# Binder notes: a two-helix minibinder on a CheX-like domain

## The starting design and how it sits

The target is the chemotaxis phosphatase CheX-like domain-containing protein from bacterium ADurb.Bin236. Proteins of the CheX family are known for dephosphorylating the chemotaxis signalling protein CheY.

Target sequence: MNNENDINHTTEKLREVQAEFVNPFLSAVGYALKTMGRASANKGMVALERANTFRGDAQILLRVDGTIKGFVILEMPEALARKFVSIFLFGLPIKELDTMARNSLEEFSIRISEMARRQLIDRGYLASVSSFVNFKKPLHFSGDKQFIVVPIDTEHGDFKVFFNVMKAELMDQASVN

The starting design is a 71-residue minibinder made of two helices joined by a glycine-rich loop.

Starting binder sequence: KKKKKTKKEKKEELLEELAELLEEYEEAIEEYAEVYEKNGGGDDSEDEKELIEEIDEIADLIEDAIEELME

This is the structural model for those sequences.
């Protein structure tokens, strides 16, 4: 028996499980960008990345709980975040990431969450999604987590989406590092 | 000879127009949401492209109304 073949089959199965939950959220990001952001999302090369700290200028953290559990993080540079907020507010100039910018990004996150929940329900999954918007402050997790990372390219700039979402009974795999 | 509208009357008309545009904007987005969900997350069909063009056109009108209100 070839040990490499066993590892590859296990990795493929884990990717299939995670992809089932990644795609509804990616689709929801695309939906929100098209409707609020006047942008199309082009997906870059998917990667795997272990991390415990996120240090970007703007982060939207989606906490997922229910029959699936985990986190989805959108992380973008300040210039891109200000551009999207201006678009969300119908061209209002945005000079800084303040309370109005936070509220606008929260509305963007709600649109993502609502569409993701619609698509998860269609697939037989129930989840509640809560969001936090964080500016210029490190987002820290206890212990390293493995994320599926999807670069997103738009007409206004690029950002990344990080996924750690799986069936609730499988969530303990992250604690075996 | 047409009566000249006051600055206040013009502003009130713009606010009413903005309210109507915001309703149209949300209705167009909901129509798109139903198509997007049915298509499994966007298939770039002609129906989706036409609905996005409608949403963007309404957004442009909203931007114009806001710009005029802020003059």
């Amino acid at each position: 028996m070839n040990n490499e073949n066993d590892i590859n089959h296990t990795t493929e199965k884990l990717r299939e499980v995670q992809a089932e939950f990644v795609n509804p959220f990616l689709s929801a990001v695309g939906y929100a960008l098209k409707t609020m952001g006047r942008a199309s999302a082009n997906k870059g090369m998917v990667a795997l990345e272990r991390a415990n700290t996120f240090r970007g200028d703007a982060q939207i953290l989606l906490r997922v709980d229910g029959t699936i559990k985990g986190f989805v993080i959108l992380e973008m540079p300040e210039a891109l975040a200000r551009k999207f907020v201006s678009i969300f507010l119908f061209g209002l100039p945005i000079k800084e990431l303040d309370t109005m910018a936070r509220n606008s990004l929260e509305e963007f996150s709600i649109r993502i969450s609502e569409m993701a929940r619609r698509q998860l329900i269609d697939r037989g999954y129930l989840a509640s999604v809560s969001s936090f918007v964080n500016f210029k402050k490190p987002l820290h997790f206890s212990g390293d987590k493995q994320f599926i990372v999807v670069p997103i390219d738009t007409e206004h700039g690029d950002f990344k989406v990080f996924f750690n979402v799986m069936k609730a009974e499988l969530m303990d795999q992250a604690s075996v590092n | 000879k047409k009566k000249k509208k006051t600055k206040k009357e013009k502003k009130e008309e713009l606010l009413e127009e903005l309210a109507e545009l915001l309703e149209e904007y949300e209705e167009a987005i909901e129509e798109y949401a139903e198509v997007y969900e049915k298509n499994g997350g966007g298939d770039d069909s002609e129906d989706e492209k036409e609905l996005i063009e409608e949403i963007d056109e309404i957004a442009d009108l909203i931007e114009d109304a806001i710009e005029e209100l802020m003059e």

Nothing here was tested at the bench: the structures and the effects on binding all come from computation, and whether any of these designs really binds is unknown.

In the starting model, binder helix 1 ran along target residues S27, Y31 and T35, with R111, M115 and R118 close by. Its main contacts came from Y25, I29, Y32, A33 and Y36, while E30 and E37 formed salt bridges with target R118. Binder helix 2 covered the target loop at R38 and F90. There, A59, I62, E63 and I66 lay against F90, and D56 and D60 paired with R38. D44, in the binder's loop, formed a salt bridge with target K34.

## Helix 2 beside K34, R38 and F90

The first candidate combined E to Q at position 48 with A to I at position 59, both on helix 2. E48 had only grazed target K34, while A59 sat against target F90. The E48Q and A59I variant is thought to leave this binder just as able to bind the target, so the reference stayed as it was. I59 reached R38 as well as F90, but Q48 had no lasting contact and D56 no longer lay against R38. The gain and the losses may have offset each other.

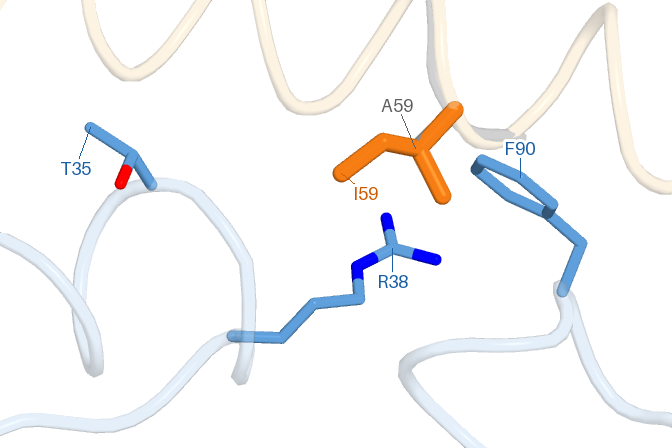
Close-up of A59I, with the old side chain in gray, the new one in orange and target residues T35, R38 and F90 in blue. Each close-up shows one of several predicted models, with close polar atoms joined by dashes; some don't hold up in repeat predictions, and the text doesn't count them.

The next candidate carried one substitution, E to D at position 48, again at the residue that grazed K34. With E48D, the binder is expected to bind just as tightly, and the reference was kept. The shorter acid made no lasting contact with the target. Since E48 had contributed so little, there was probably little to lose.

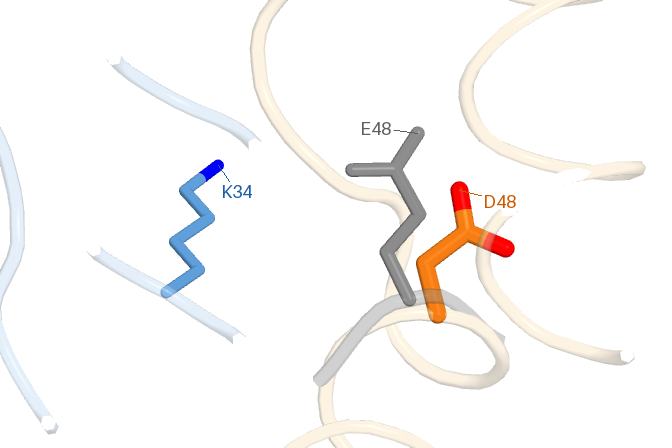
Close-up of E48D beside target residue K34.

## Helix 1 along S27, Y31 and R118

Y to D at position 36 changed a residue in the second half of helix 1. Y36 hydrogen-bonded to the backbone of target S27 and Y31 and lay against S27, Y31 and M115. After Y36D, the binder is predicted to hold on to the target far more loosely than the reference does, and the substitution was dropped. The model gave no reliable pose, so new contacts cannot be read. A small charged side chain probably cannot replace a large aromatic one among these residues.

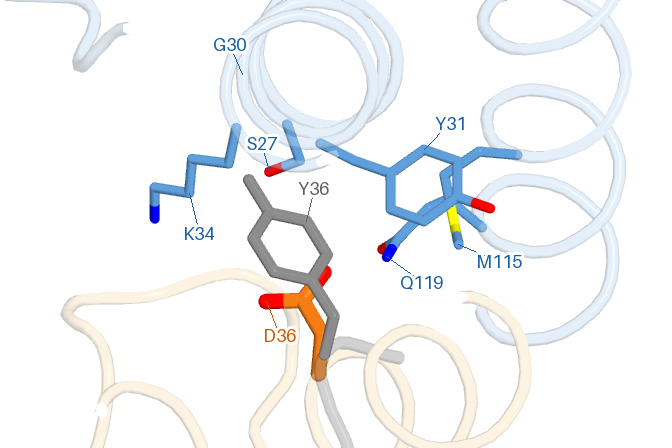
Close-up of Y36D with target residues S27, G30, Y31, K34, M115 and Q119.

The following candidate paired E to D at position 34, on helix 1, with A to M at position 59, on helix 2. E34 had made only slight contact with target R118, and A59 touched F90. Binder with E34D and A59M: a stronger predicted hit than the reference, and it became the new reference. D34 formed a salt bridge with R118, and M59 lay against both R38 and F90, although D56 lost its side-chain contacts with R38. Added charge pairing and added nonpolar surface may both have helped; the pair was not separated.

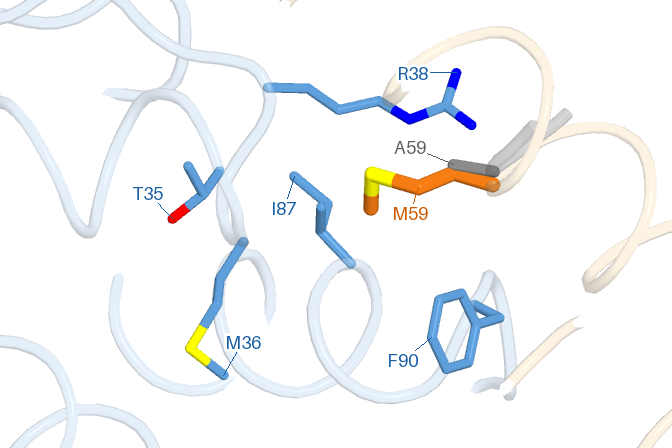
Close-up of A59M with target residues T35, M36, R38, I87 and F90.

## Both helices around T35, R38 and F90

Y to N at position 25 came together with D to Q at position 60. Y25, on helix 1, hydrogen-bonded to the backbone of target T35 and lay against F90; D60, on helix 2, held a salt bridge with R38. The binder with Y25N and D60Q is predicted to underperform the reference by a wide margin, and neither substitution was kept. No trustworthy pose came out. The pair removed an aromatic ring and a negative charge facing an arginine, and either loss could plausibly weaken the interface.

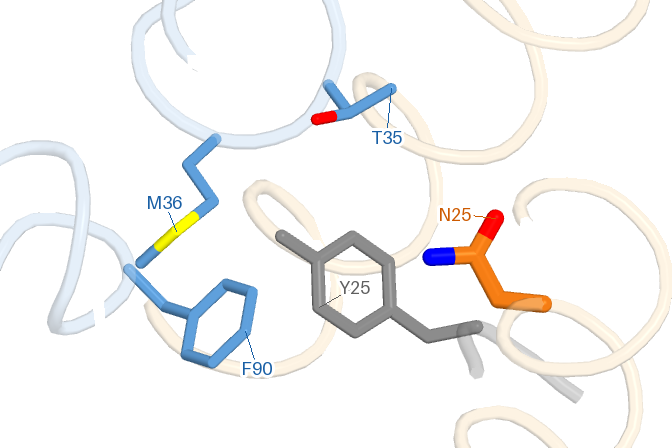
Close-up of Y25N, laid onto the earlier design's pose, with target residues T35, M36 and F90.

Next came Y to E at position 32 with A to I at position 33, neighbours on helix 1. Y32 lay against target Y31 and T35, and A33 against Y31. Quick pass on Y32E and A33I: the pair seems, by prediction, to hurt binding badly, and the reference stood. The pose was again unreliable. Replacing an aromatic side chain with a charged one beside Y31 is a likely problem, but the share due to A33I is unknown.

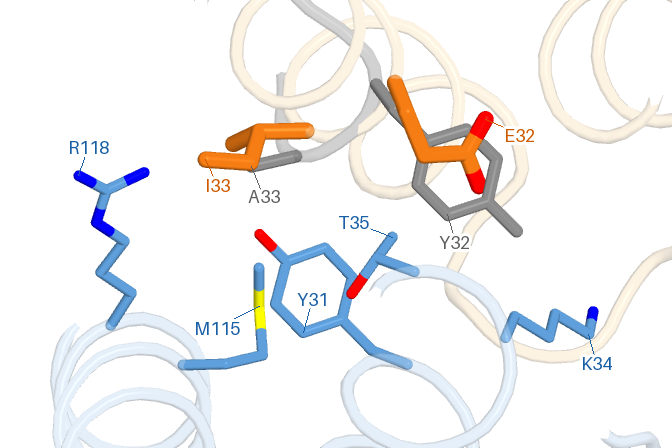
Close-up of A33I and Y32E with target residues Y31, K34, T35, M115 and R118.

On helix 2, I to Y at position 62 was joined by E to V at position 63. Both original residues rested against target F90. The I62Y and E63V variant is thought to leave this binder far less able to bind the target, and it was set aside. With no dependable pose, the contacts do not explain the drop. The much larger side chain at 62 may not have fitted, but the two substitutions were not tested apart.

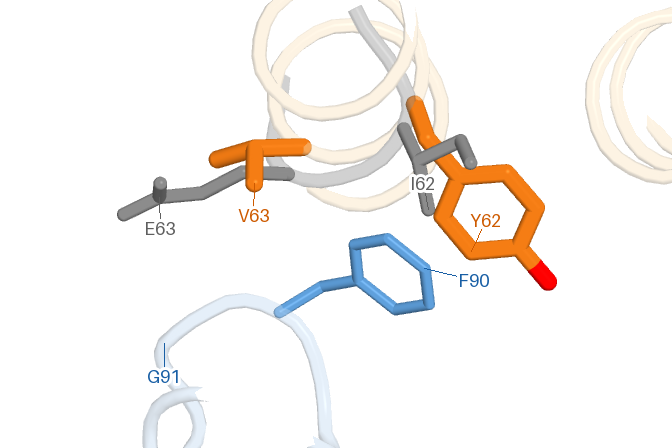
Close-up of E63V and I62Y with target residues F90 and G91.

## Helix 1 across Y31, M115 and R118

A to Y at position 33 was combined with I to V at position 55. A33 touched target Y31, while I55, on helix 2, made marginal contact with T35. With A33Y and I55V, the binder is expected to bind less tightly, so the reference remained. Y33 touched Y31, M115 and R118, V55 stayed marginal, and D34 lost its salt bridge with R118. The bulky ring may have displaced that charge pair, costing more than its own contacts gave back.

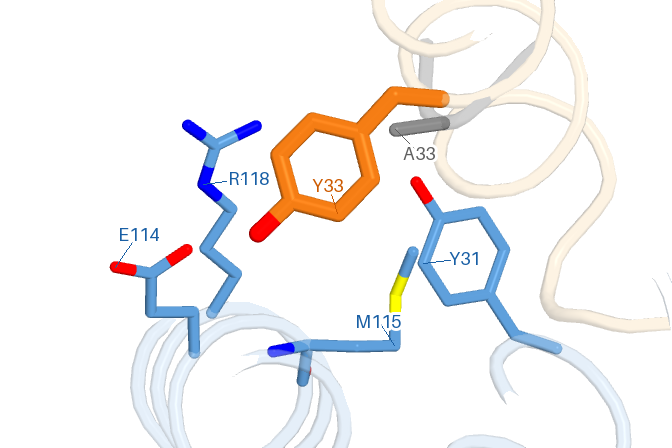
Close-up of A33Y with target residues Y31, E114, M115 and R118.

E to Q at position 30 and I to V at position 52 were then tried together. E30, on helix 1, had a salt bridge with target R118, and I52, on helix 2, lay against K34. After E30Q and I52V, the binder is predicted to hold on to the target about as tightly as the reference does, and the reference did not change. Q30 found no lasting contact and V52 only grazed K34. In return, I55 rested against T35 and E63 formed a salt bridge with R38, which may have balanced the losses.

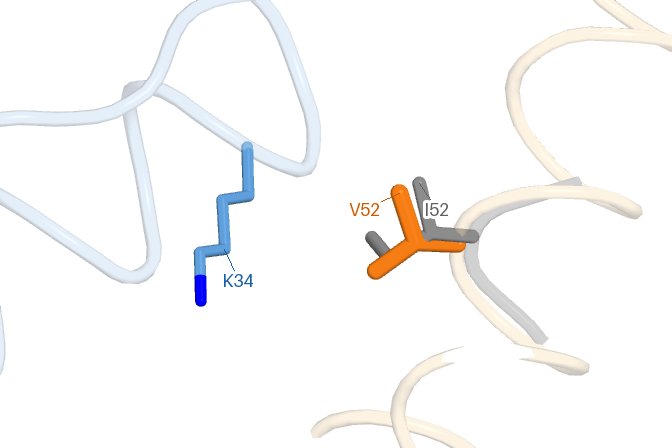
Close-up of I52V beside target residue K34.

Y to F at position 32 was paired with Y to S at position 36. Y32 lay against target Y31 and T35; Y36 hydrogen-bonded to the backbone of S27 and sat against Y31 and M115. Binder with Y32F and Y36S: a far weaker predicted hit than the reference, and not carried forward. F32 kept the contacts of Y32, whereas S36 had no lasting contact and the whole pose shifted. The loss of the large aromatic side chain at 36 is the likelier cause.

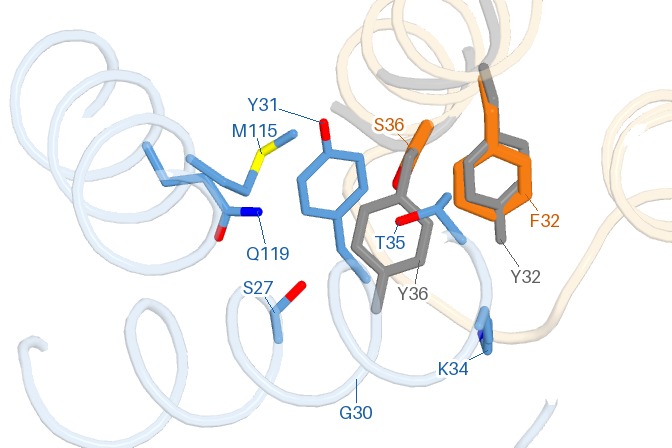
Close-up of Y32F and Y36S with target residues S27, G30, Y31, K34, T35, M115 and Q119.

## Helix 1 beside T35 and R111

I to D at position 29 came with I to H at position 55. I29, on helix 1, lay against target T35 and R111, and I55 only brushed T35. The binder with I29D and I55H is predicted to underperform the reference, which was retained. D29 gained a hydrogen bond to Y31 and a salt bridge with R111, but E26 lost its own salt bridge with R111. H55 rested against T35, as did I52, and E63 paired with R38. The new charge may largely have replaced an existing one while giving up nonpolar contact.

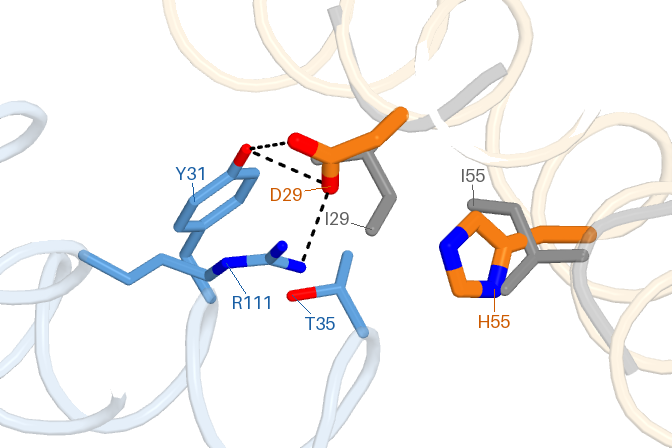
Close-up of I29D and I55H with target residues Y31, T35 and R111.

The longer acid followed: I to E at position 29, with I to M at position 62. I29 touched T35 and R111, and I62 touched F90. Quick pass on I29E and I62M: the pair seems binding-neutral by prediction, so the reference held. E29 hydrogen-bonded to Y31 and formed a salt bridge with R111, and M62 stayed on F90. However, E26 again lost R111, and Y25 and I66 lost F90. Polar gains may have been paid for in nonpolar contact.

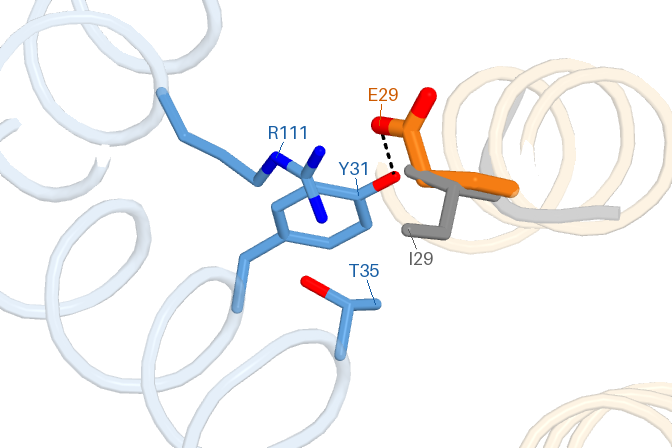
Close-up of I29E with target residues Y31, T35 and R111.

Y to F at position 25 was tried with M to I at position 70. Y25 hydrogen-bonded to the backbone of T35 and lay against F90, while M70, near the end of helix 2, lay against target L92. The Y25F and M70I variant is thought to leave this binder less able to bind the target, and the reference was unchanged. F25 kept F90 but, without a hydroxyl, lost the hydrogen bond; I70 had no lasting contact. Either loss could have contributed.

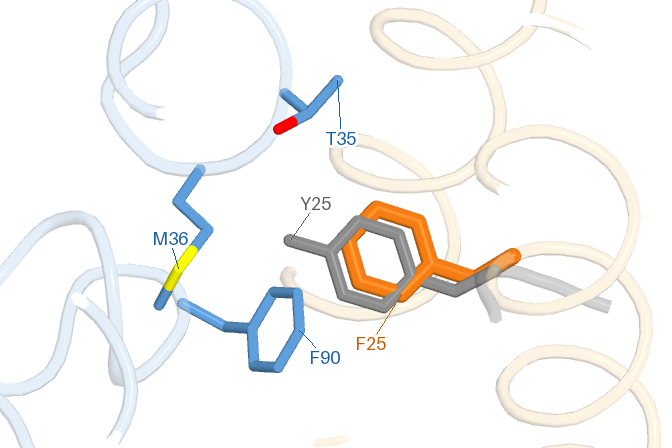
Close-up of Y25F with target residues T35, M36 and F90.

## Positions 22, 33 and 63

L to I at position 22 was combined with A to F at position 33, both on helix 1. L22 sat against F90 and A33 against Y31. With L22I and A33F, the binder is expected to bind far less tightly, and it was not adopted. I22 lost F90. F33 spread over Y31, M115 and R118, while E37 lost its contact and salt bridge with R118. As with Y33, a large ring here may disturb charge pairing with R118.

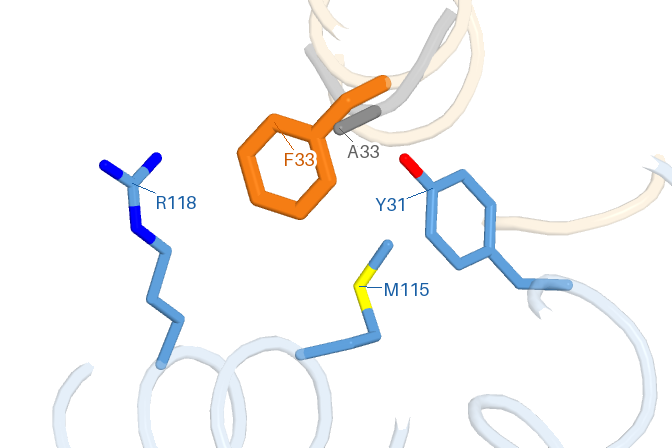
Close-up of A33F with target residues Y31, M115 and R118.

E to Q at position 63 was made alone, at a helix 2 residue lying against F90. After E63Q, the binder is predicted to hold on to the target more tightly than the reference does, and it became the new reference. Q63 kept the contact with F90, and I55 now rested against T35. Losing a charge beside an aromatic residue may have helped, though the contacts explain the gain only in part.

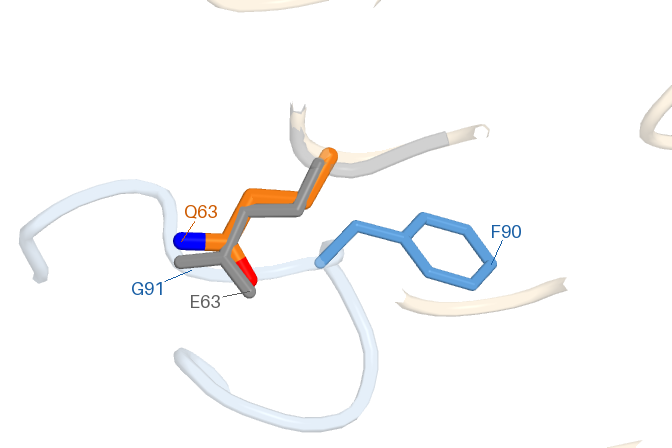
Close-up of E63Q with target residues F90 and G91.

## From T35 to R111 and Y31

Y to F at position 25 returned, this time alone. Y25 still hydrogen-bonded to the backbone of T35 and touched F90. Binder with Y25F: a far weaker predicted hit than the reference, which stayed in place. F25 kept F90 but not the hydrogen bond, and contacts elsewhere, E26 with R111 and I55 with T35, were lost too. The missing hydroxyl is the likely root.

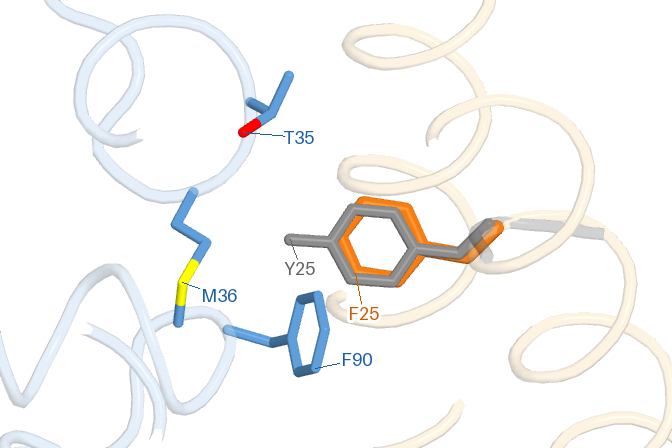
Close-up of Y25F with target residues T35, M36 and F90.

A to Q at position 33 was also made alone, replacing the small residue beside Y31. The binder with A33Q is predicted to match the reference, so A33 was kept. Q33 hydrogen-bonded to Y31 and touched M115, and the backbone of G41 hydrogen-bonded to S27. Against that, D34 lost its salt bridge with R118 and Y36 its contact with S27. New polar contacts may have merely offset those losses.

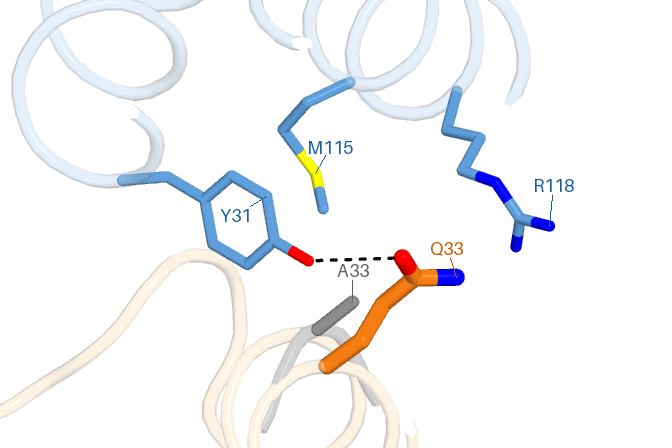
Close-up of A33Q with target residues Y31, M115 and R118.

I to V at position 29 was joined by Y to F at position 32. I29 lay against T35 and R111, and Y32 against Y31 and T35. Quick pass on I29V and Y32F: the pair seems to help binding, by prediction, and became the reference. V29 kept T35 and F32 kept both of its contacts. Y25 gained a hydrogen bond to R111 while losing F90, and the backbone of G41 hydrogen-bonded to S27. The smaller side chain at 29 may have given Y25 access to R111, but the pair was not separated.

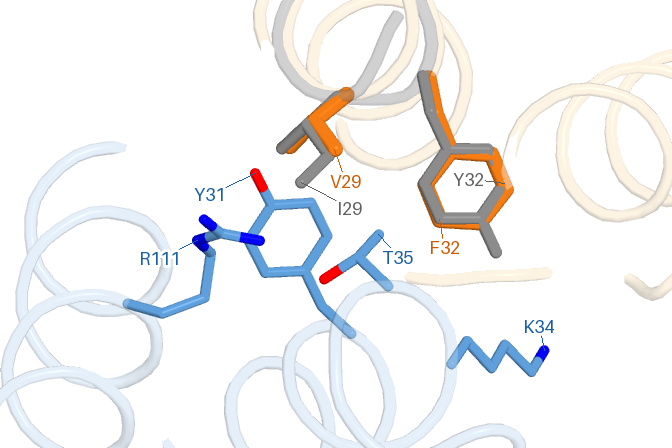
Close-up of Y32F and I29V with target residues Y31, K34, T35 and R111.

## The final design

The last reference was the best design overall, predicted to bind far better than the start. It carries I29V, Y32F, E34D, A59M and E63Q.

Final binder sequence: KKKKKTKKEKKEELLEELAELLEEYEEAVEEFADVYEKNGGGDDSEDEKELIEEIDEIMDLIQDAIEELME

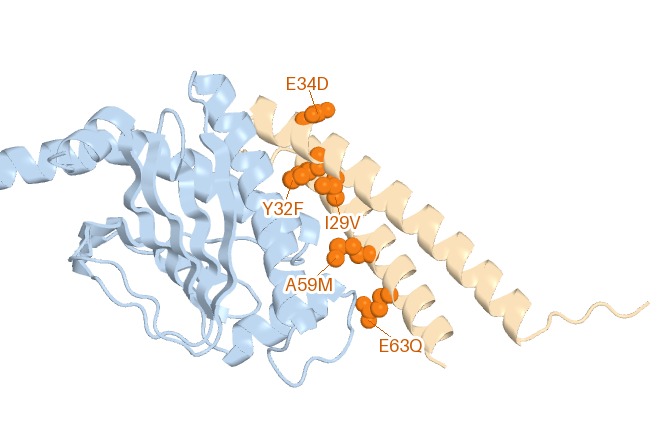
The whole final complex, with the target in pale blue, the binder in pale orange and the side chains that differ from the start as orange spheres.

## What this target wants from a binder

The predictions favor tyrosine at two positions on helix 1. Y36 serves S27, Y31 and M115, and both replacements there fell far behind. Y25 needs its hydroxyl as well as its ring, as Y25F alone showed. Position 32 wants an aromatic side chain against Y31 and T35, and phenylalanine can serve. Position 29 did best as valine, though only in a pair; acids there reached R111 but brought no predicted gain.

Position 33 is best left small. Glutamine was neutral, and the larger nonpolar or aromatic residues all appeared in weaker designs, though always with a partner substitution. Acids at 34 and 37 suit R118, and D60 suits R38, although D60 was never tested alone.

On helix 2, F90 and R38 favor a flexible nonpolar residue such as methionine at 59, with F90 also covered by I62 and I66. At 63, uncharged glutamine was favored over glutamate. Position 48 matters little. The things to avoid are losing the tyrosines at 25 and 36, crowding position 33, and trading nonpolar contact for a charge that an existing acid already supplies.